The target is a bacterial addiction module antitoxin.

Target sequence: MAIYYSAAFKRQVKRLVQRYPKIRDDIQPTIHALESGKTPGNRIQGTGCVLYKVRIKNTSAARGKSGGYRIIYYLQTANDVLLVTIYSKSEQSDITTSELLSIIKEE

Starting nanobody, numbered sequentially along the chain, as is the target: QVQLVESGGGLVQAGGSLRLSCAASGSISSVIFWGWYRQAPGKQRELVAAIFEDGDTAYADSVKGRFTLSRDNAKNTVYLQMNSLKPEDTAVYYCNVFTPRNYWGQGTQVTVSS

Backbone model:
């Protein structure tokens, strides 16, 4: 499957990497799973889009119970995946459906 | 389909300088960052410096003020200027382009003798 990064996803990684320098390595297993055709995480209901939320460990953070990162991705077609956004649960509440759809529309 | 070729490593005395280059042999687009990692024997690989699409840079605390990352879009190349080198900077330095495919160079050895 082909993987694409949204502008929002790129901005969040830029912001997060300064505090969490291992973020690239933390993201890679999810990217590999998606490329192989797997769909890790749980479906987000009620959006009209095929959206998933997956939790990943933040190995840069000292507190393992802080919740790690959340990645939101969108199965645009049978062969295309858009990484919609990423955030640290220690820094922000869950993203809203409205925010997710706005990001997708910009793509 | 992108190949990364590092150059500029070598042996240098403490306090000296080296300039690493990483040339890409293909079209690079949709990049989160282009930068350098390093790995010393027996240690975890660590991010050294990254340049983002907007031209902003980030550095590991251990190299701030000593290392400067720059990008030449016309040559499809990034440069890491390493000044005031210390023995603890001794490592294999890897160029990385963070895209969905996540391209790596083969590594270039930097050895800083005391």
């Amino acid at each position: 499957m082909a993987i694409y990064y949204s502008a929002a996803f790129k901005r969040q990684v830029k912001r997060l990497v300064q505090r969490y320098p291992k973020i690239r390595d933390d993201i890679q297993p999810t990217i590999h799973a998606l490329e192989s055709g797997k769909t890790p995480g749980n479906r987000i209901q009620g959006t009209g889009c095929v959206l998933y939320k997956v939790r990943i460990k933040n190995t840069s953070a000292a507190r393992g119970k802080s919740g790690g990162y959340r990645i939101i991705y969108y199965l645009q077609t049978a062969n295309d995946v858009l990484l919609v956004t990423i955030y640290s649960k220690s820094e922000q509440s869950d993203i809203t459906t409205s925010e997710l759809l706005s990001i997708i529309k910009e793509e | 389909q992108v190949q990364l070729v590092e150059s500029g490593g070598g042996l240098v005395q403490a306090g000296g300088s080296l300039r690493l280059s990483c040339a890409a042999s293909g079209s690079i687009s949709s990049v989160i960052f282009w930068g350098w990692y390093r790995q010393a024997p027996g240690k975890q690989r660590e991010l050294v410096a990254a340049i983002f699409e907007d031209g902003d840079t980030a550095y590991a605390d251990s190299v701030k003020g000593r290392f400067t990352l720059s990008r030449d879009n016309a040559k499809n190349t990034v440069y890491l200027q390493m000044n005031s080198l210390k023995p603890e900077d001794t490592a294999v330095y890897y160029c990385n382009v963070f895209t969905p495919r996540n391209y790596w160079g083969q590594g270039t050895q930097v050895t800083v003798s005391s």

All structures and effects described here are computational predictions, and binding has not been measured.

## Variant 1

The binder's CDR1 takes two mutations, S to N at position 30 and V to D at position 31. The predicted outcome for target engagement is an improvement. S30 only grazes target Y5 and K10, whereas N30 hydrogen bonds to the backbone of I3 and Y5 in a target strand. Position 31 stays marginal to K10, so the amide is the likelier source of the gain. This variant becomes the baseline.

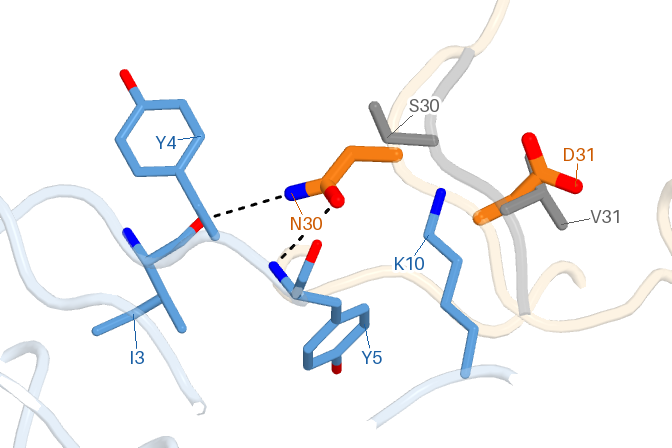
Positions 30 (S to N) and 31 (V to D) near target I3, Y5 and K10, with old side chains gray, new ones orange and target residues blue. Only one of the repeated predictions is pictured each time, with dashes for its possible hydrogen bonds; some don't hold up in repeat predictions, and the text doesn't count them.

## Variant 2

Upon mutation of F to Y at position 52 and E to L at position 53, both in CDR2, the complex is predicted to form far less readily. In the baseline, F52 lies against K14 and V17 on a target helix, and E53 is at the edge of K10. The variant cannot be placed reliably, so contacts do not explain the loss. It is discarded.

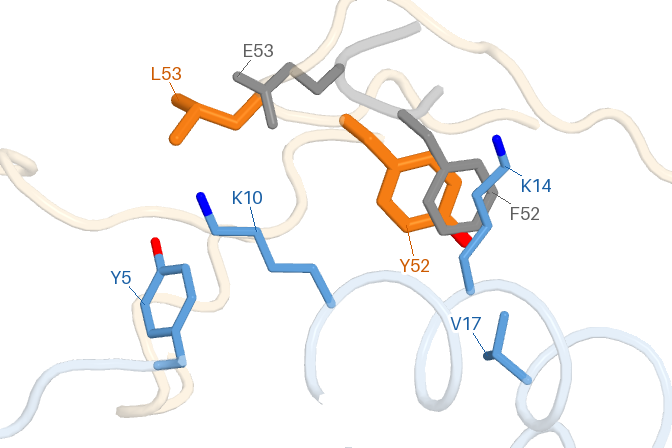
Positions 52 (F to Y) and 53 (E to L) with target K10, K14 and V17.

## Variant 3

Should the binder carry I to V at position 32 and P to R at position 100, its affinity is expected to fall. The shorter V32 keeps target Y5 and V13 but loses F9 and K10. In CDR3, R100 retains target I3 but gives up the proline's packing against Y5. New contacts from binder F33, F52 and T99 apparently do not compensate, and the baseline stands.

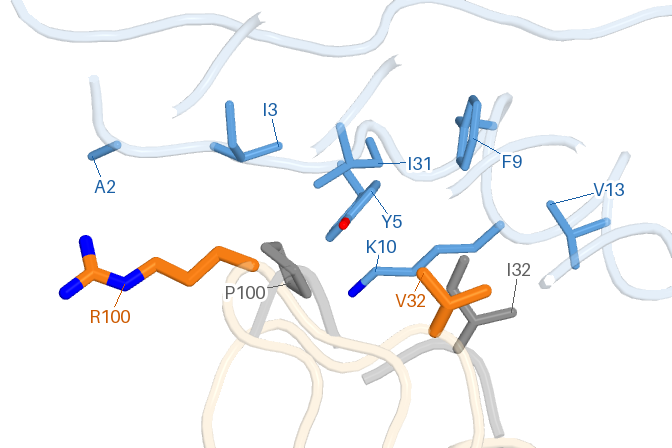
Positions 32 (I to V) and 100 (P to R) with target I3, Y5, F9 and V13.

## Variant 4

The predicted outcome of I to K at position 32 and N to Y at position 102 is a large loss. Baseline I32 nestles among target Y5, F9, K10 and V13, while N102 hydrogen bonds to R24. A lysine plausibly suits that largely hydrophobic site poorly, but no reliable complex emerges to show it. Neither mutation is kept.

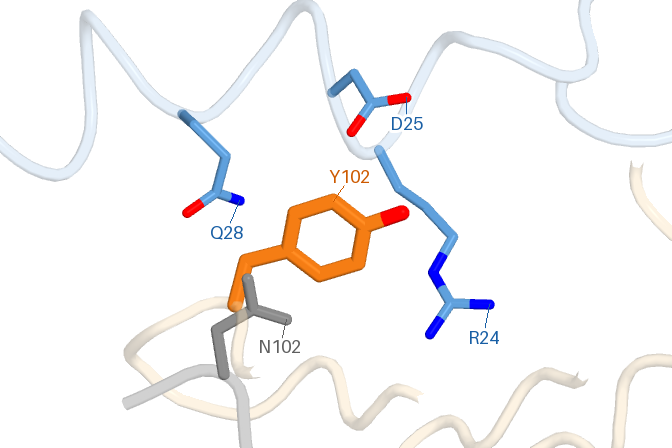
Position 102 (N to Y) with target R24, D25 and Q28.

## Variant 5

With N to I at position 30 and F to Y at position 33, the modelled complex forms less readily. An isoleucine side chain cannot hydrogen bond, and position 30 loses its hold on the target strand. Y33 contacts target V17 instead of R24, and binder Y37 loses its hydrogen bond to R24. The baseline is retained.

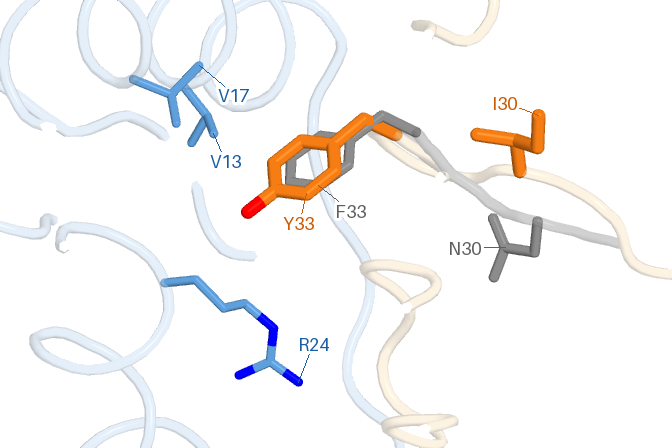
Positions 30 (N to I) and 33 (F to Y) with target V13, V17 and R24, the old binder superposed on the new pose.

## Variant 6

If the binder carries F to L at position 33 and F to W at position 98, its predicted affinity falls sharply. W98 keeps target R24 and I27, adds V13 and I23, and hydrogen bonds to Y5. However, L33 loses R24, and binder N30, L47 and N102 each give up a contact. A richer local fit may come at the expense of the wider interface. The pair is dropped.

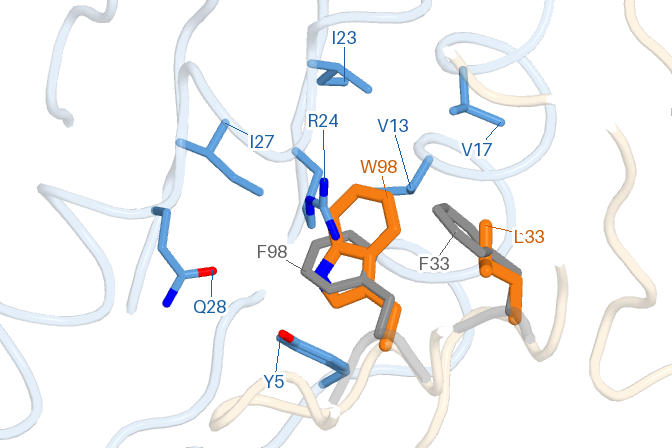
Positions 98 (F to W) and 33 (F to L) with target Y5, V13, I23, R24 and I27.

## Variant 7

For D to Y at position 54 and T to I at position 99, the computed outcome is a large loss. Tyrosine cannot reproduce the salt bridge from D54 to target K14, whereas T99 only skirts target Y5 and Q28. The missing charge is a plausible cause, though the variant has no dependable pose to inspect. The baseline stays.

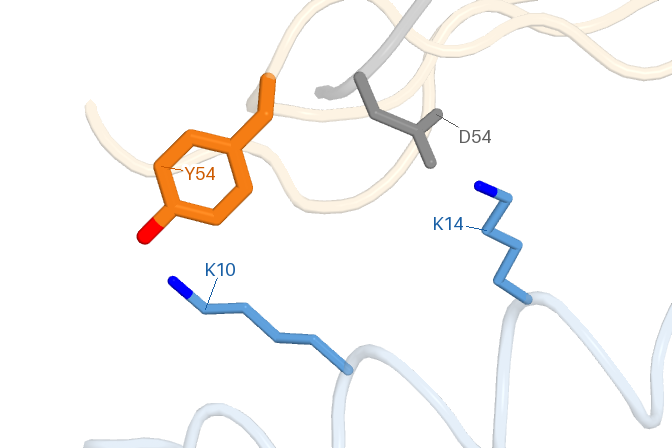
Position 54 (D to Y) with target K10 and K14.

## Variant 8

Upon mutation of F to R at position 52 and E to L at position 53, the complex is predicted to form far less readily. Arginine replaces a ring that packs against target K14 and V17, and leucine removes an acid near K10. Both make CDR2 more positive opposite a basic helix, suggesting repulsion, but the pose is too uncertain to confirm this. Both are rejected.

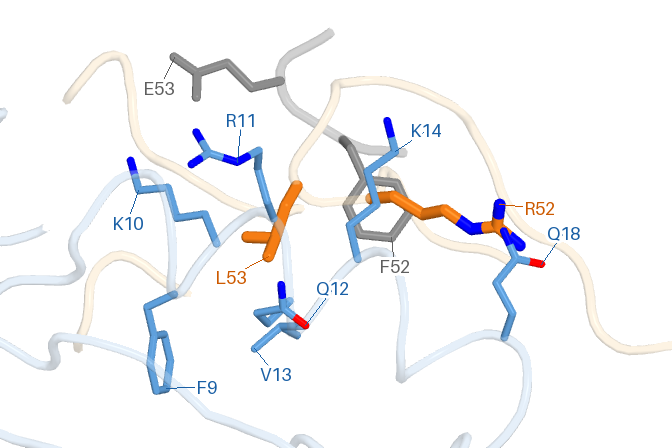
Positions 52 (F to R) and 53 (E to L) with target K10, R11 and K14, the variant superposed on the earlier design's pose.

## Variant 9

Should the binder carry D to V at position 31 and N to D at position 102, its affinity is expected to rise. D102 turns a hydrogen bond with target R24 into a salt bridge, while losing contact with Q28. The restored V31 remains marginal to target K10, so the charge pair is the likelier cause. Binder N30 also gains packing against target Y5, and Y59 a backbone hydrogen bond to Q18, although F98 loses I27. This is the new baseline.

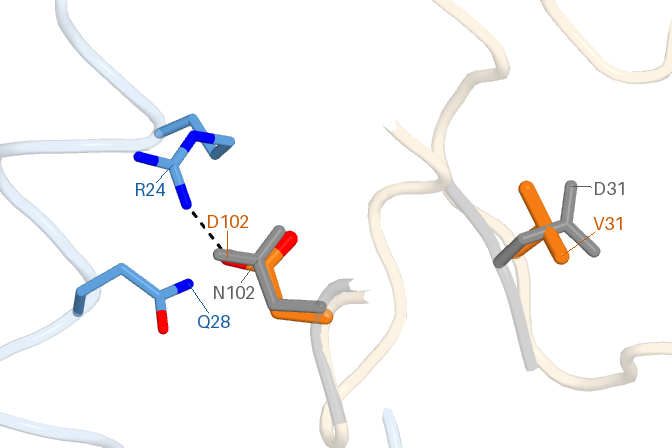
Positions 102 (N to D) and 31 (D to V) with target R24 and Q28.

## Variant 10

The predicted outcome of I to L at position 28 and T to S at position 99 is an improvement. Position 28 makes no persistent contact, and position 99 only brushes target Y5, before and after. The effect may be indirect, through loop seating: binder I32 gains packing against target K10, F33 against V13, and F98 against Y5. Both mutations enter the baseline.

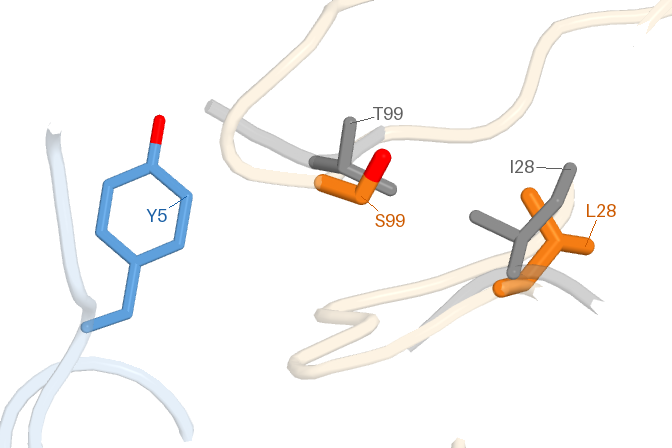
Positions 99 (T to S) and 28 (I to L) with target Y5.

## Variant 11

With N to W at position 30 and P to M at position 100, the modelled complex forms less readily. W30 lies against target Y4 and Y5 but lacks the hydrogen bond to the Y5 backbone. M100 trades target I3 and Y5 for Y4. Added bulk seems a poor substitute for the original fit, and the baseline is unchanged.

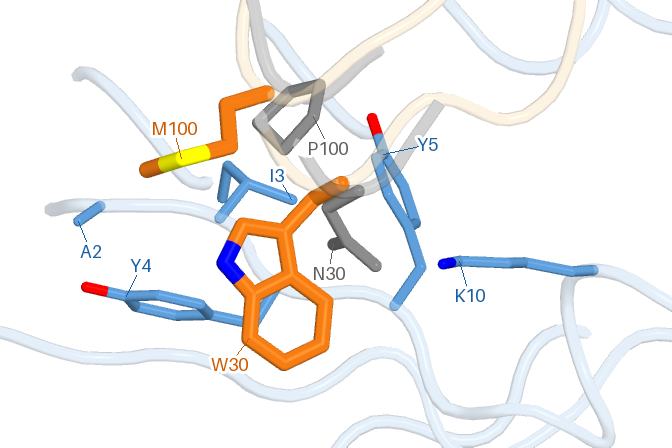
Positions 100 (P to M) and 30 (N to W) with target I3, Y4 and Y5.

## Variant 12

If the binder carries F to Y at position 52 and P to D at position 100, its predicted affinity falls steeply. Y52 preserves the packing against target K14 and V17, but D100 scarcely reaches I3 and Y5, and binder N30 loses its hydrogen bond to the strand. This points toward the acid at a hydrophobic site, without clearing the tyrosine. Neither is carried forward.

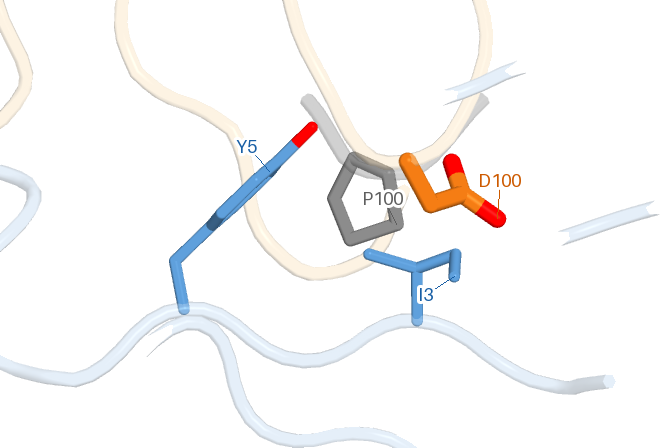
Position 100 (P to D) with target I3 and Y5.

## Variant 13

For F to L at position 98 and P to G at position 100, the computed outcome is a large loss. L98 keeps target R24 but loses Y5 and I27. G100 offers a backbone hydrogen bond to Y5 in place of packing against I3 and Y5. Reduced hydrophobic coverage, and perhaps a more flexible CDR3, could account for the result. The baseline remains.

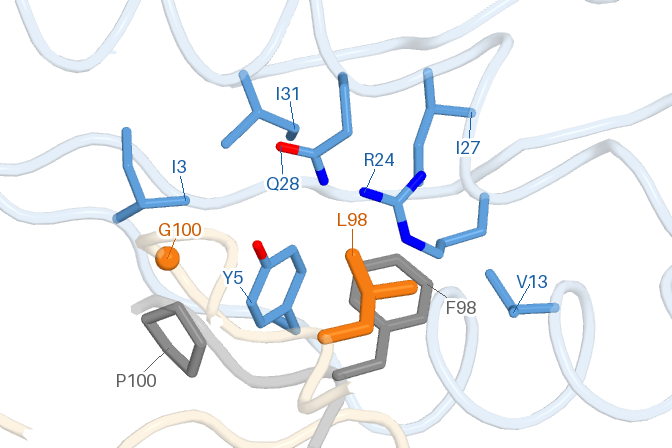
Positions 98 (F to L) and 100 (P to G) with target I3, Y5, R24 and I27.

## Variant 14

Upon mutation of V to A at position 31 and F to A at position 33, the complex is predicted to form far less readily. Position 31 is peripheral with either residue, but A33 loses the ring's contacts with target V13 and R24. Binder F98 gains V13 and loses I27, possibly shifting toward the vacated space. The variant is set aside.

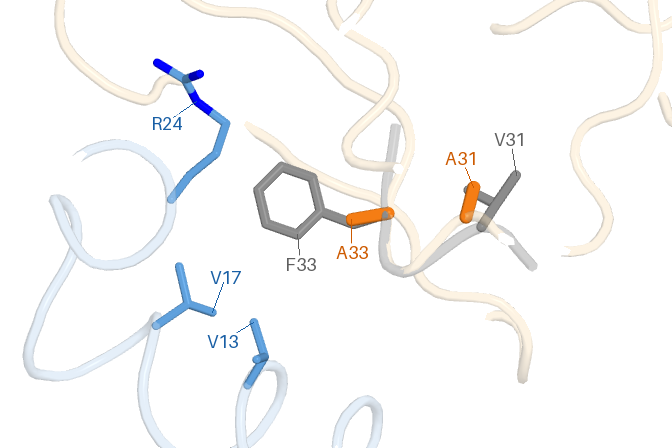
Positions 33 (F to A) and 31 (V to A) with target V13, V17 and R24.

## Variant 15

Should the binder carry N to S at position 30 and P to E at position 100, its affinity is expected to fall. S30 gives up both the hydrogen bond and the packing at target Y5. E100 makes only glancing contact with target I3, Y5 and E35, the last a like charge. Both mutations appear to loosen the grip on the strand, and neither is adopted.

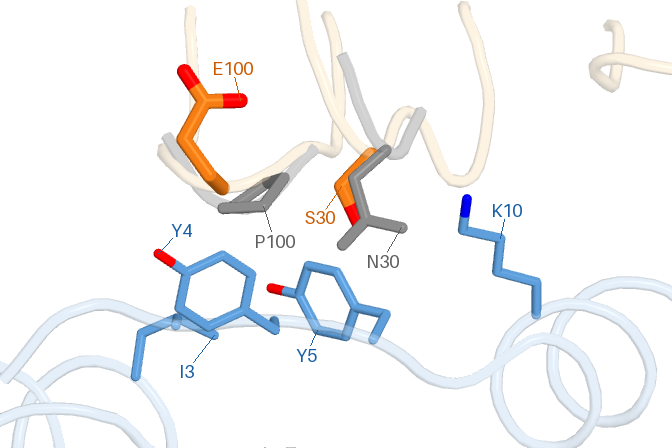
Positions 100 (P to E) and 30 (N to S) with target I3, Y4 and Y5.

## Variant 16

The predicted outcome of I to L at position 32 and F to I at position 98 is a loss. L32 keeps all of the isoleucine's partners. I98 holds target Y5 and R24 but loses I27, and binder F33 loses V13. Despite gains at binder N30, E53 and N96, removing the ring probably leaves this surface less well filled. The baseline is kept.

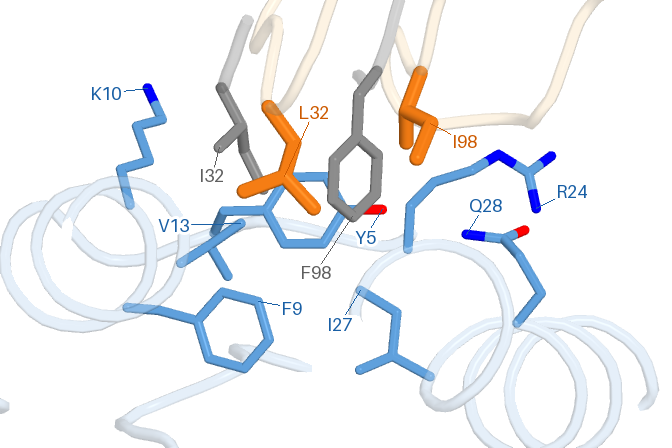
Positions 32 (I to L) and 98 (F to I) with target Y5, F9, V13, R24 and I27.

## Variant 17

With F to Y at position 33 and N to T at position 96, the modelled complex forms about as readily. Y33 loses firm packing against target V13 and R24. Meanwhile T96 packs against and hydrogen bonds to R24, which N96 hardly reaches, and binder V97 adds a backbone hydrogen bond to it. These changes may cancel, and the baseline is not replaced.

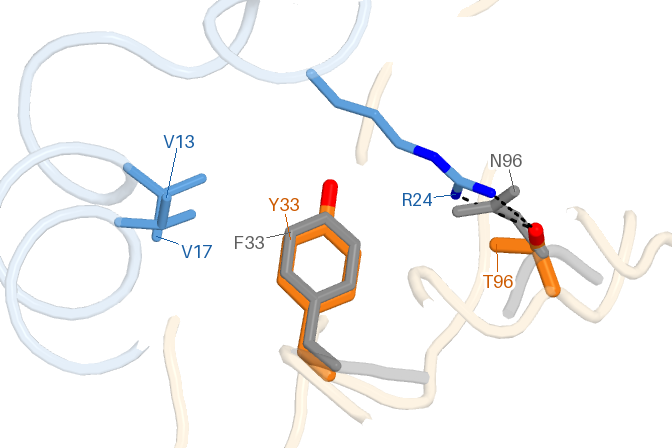
Positions 33 (F to Y) and 96 (N to T) with target V13, V17 and R24.

## Variant 18

If the binder carries F to D at position 52 and S to A at position 99, its predicted affinity falls sharply. D52 forms a salt bridge with target K14 but loses V17, and A99 loses a faint contact with Y5. Binder F33 moves from V13 and R24 to K14 and V17, while N30 loses its hydrogen bond. The added charge pair seems unable to replace the ring's packing. The variant is discarded.

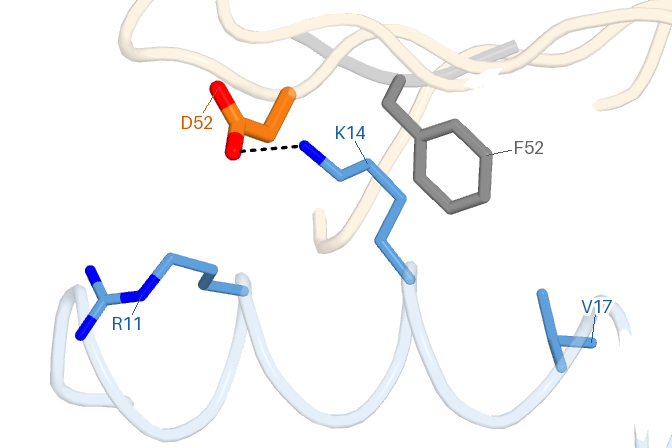
Position 52 (F to D) with target R11, K14 and V17.

## Variant 19

For I to V at position 32 and D to S at position 56, the computed outcome is essentially no change. V32 loses target F9, and S56 replaces a salt bridge to K14 with a hydrogen bond, while binder F98 gains V13. Tolerance of valine here suggests that R100 was the greater liability in variant 3, although the baselines differ. Neither mutation is taken up.

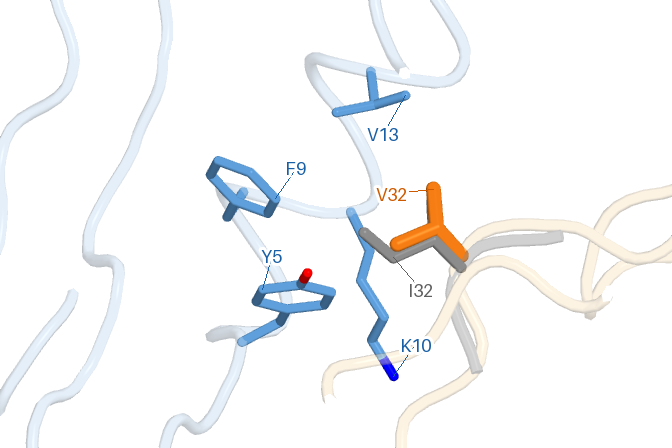
Position 32 (I to V) with target Y5, F9, K10 and V13.

## Final design and target preferences

Variant 10 is the best design overall, with a confidently modelled interface and predicted binding far better than at the start. It carries I to L at position 28, S to N at position 30, T to S at position 99 and N to D at position 102.

Final sequence: QVQLVESGGGLVQAGGSLRLSCAASGSLSNVIFWGWYRQAPGKQRELVAAIFEDGDTAYADSVKGRFTLSRDNAKNTVYLQMNSLKPEDTAVYYCNVFSPRDYWGQGTQVTVSS

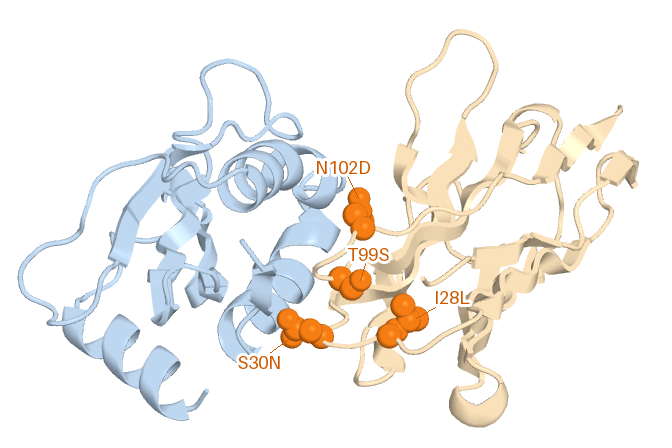
The final complex, with the target pale blue, the binder pale orange and side chains that differ from the start shown as orange spheres.

Because mutations come in pairs, preferences at single positions remain inferences. At the target's strand, the predictions favor an amide at binder position 30 to bond with the Y5 backbone, and proline at 100 against I3 and Y5. Across the adjoining helical surface they favor an aliphatic residue at binder position 32, against Y5, F9 and V13, and phenylalanines at 33 (V13, R24), 52 (K14, V17) and 98 (Y5, R24, I27).

The target's basic residues are best met by acids: binder D102 for R24, E53 for K10 and D54 for K14. Binder framework residues Y37 and W104 also hold R24, while R45 pairs with target D25 and L47 rests on P21. Binder positions 31 and 56 appear more permissive, and the benefit of L28 with S99 seems indirect.

The predictions disfavor replacing P100 or N30, shrinking the rings at 33 and 98, enlarging the one at 98, altering F52, placing a positive charge at 32, and exchanging the acids at 53 or 54 for hydrophobic residues.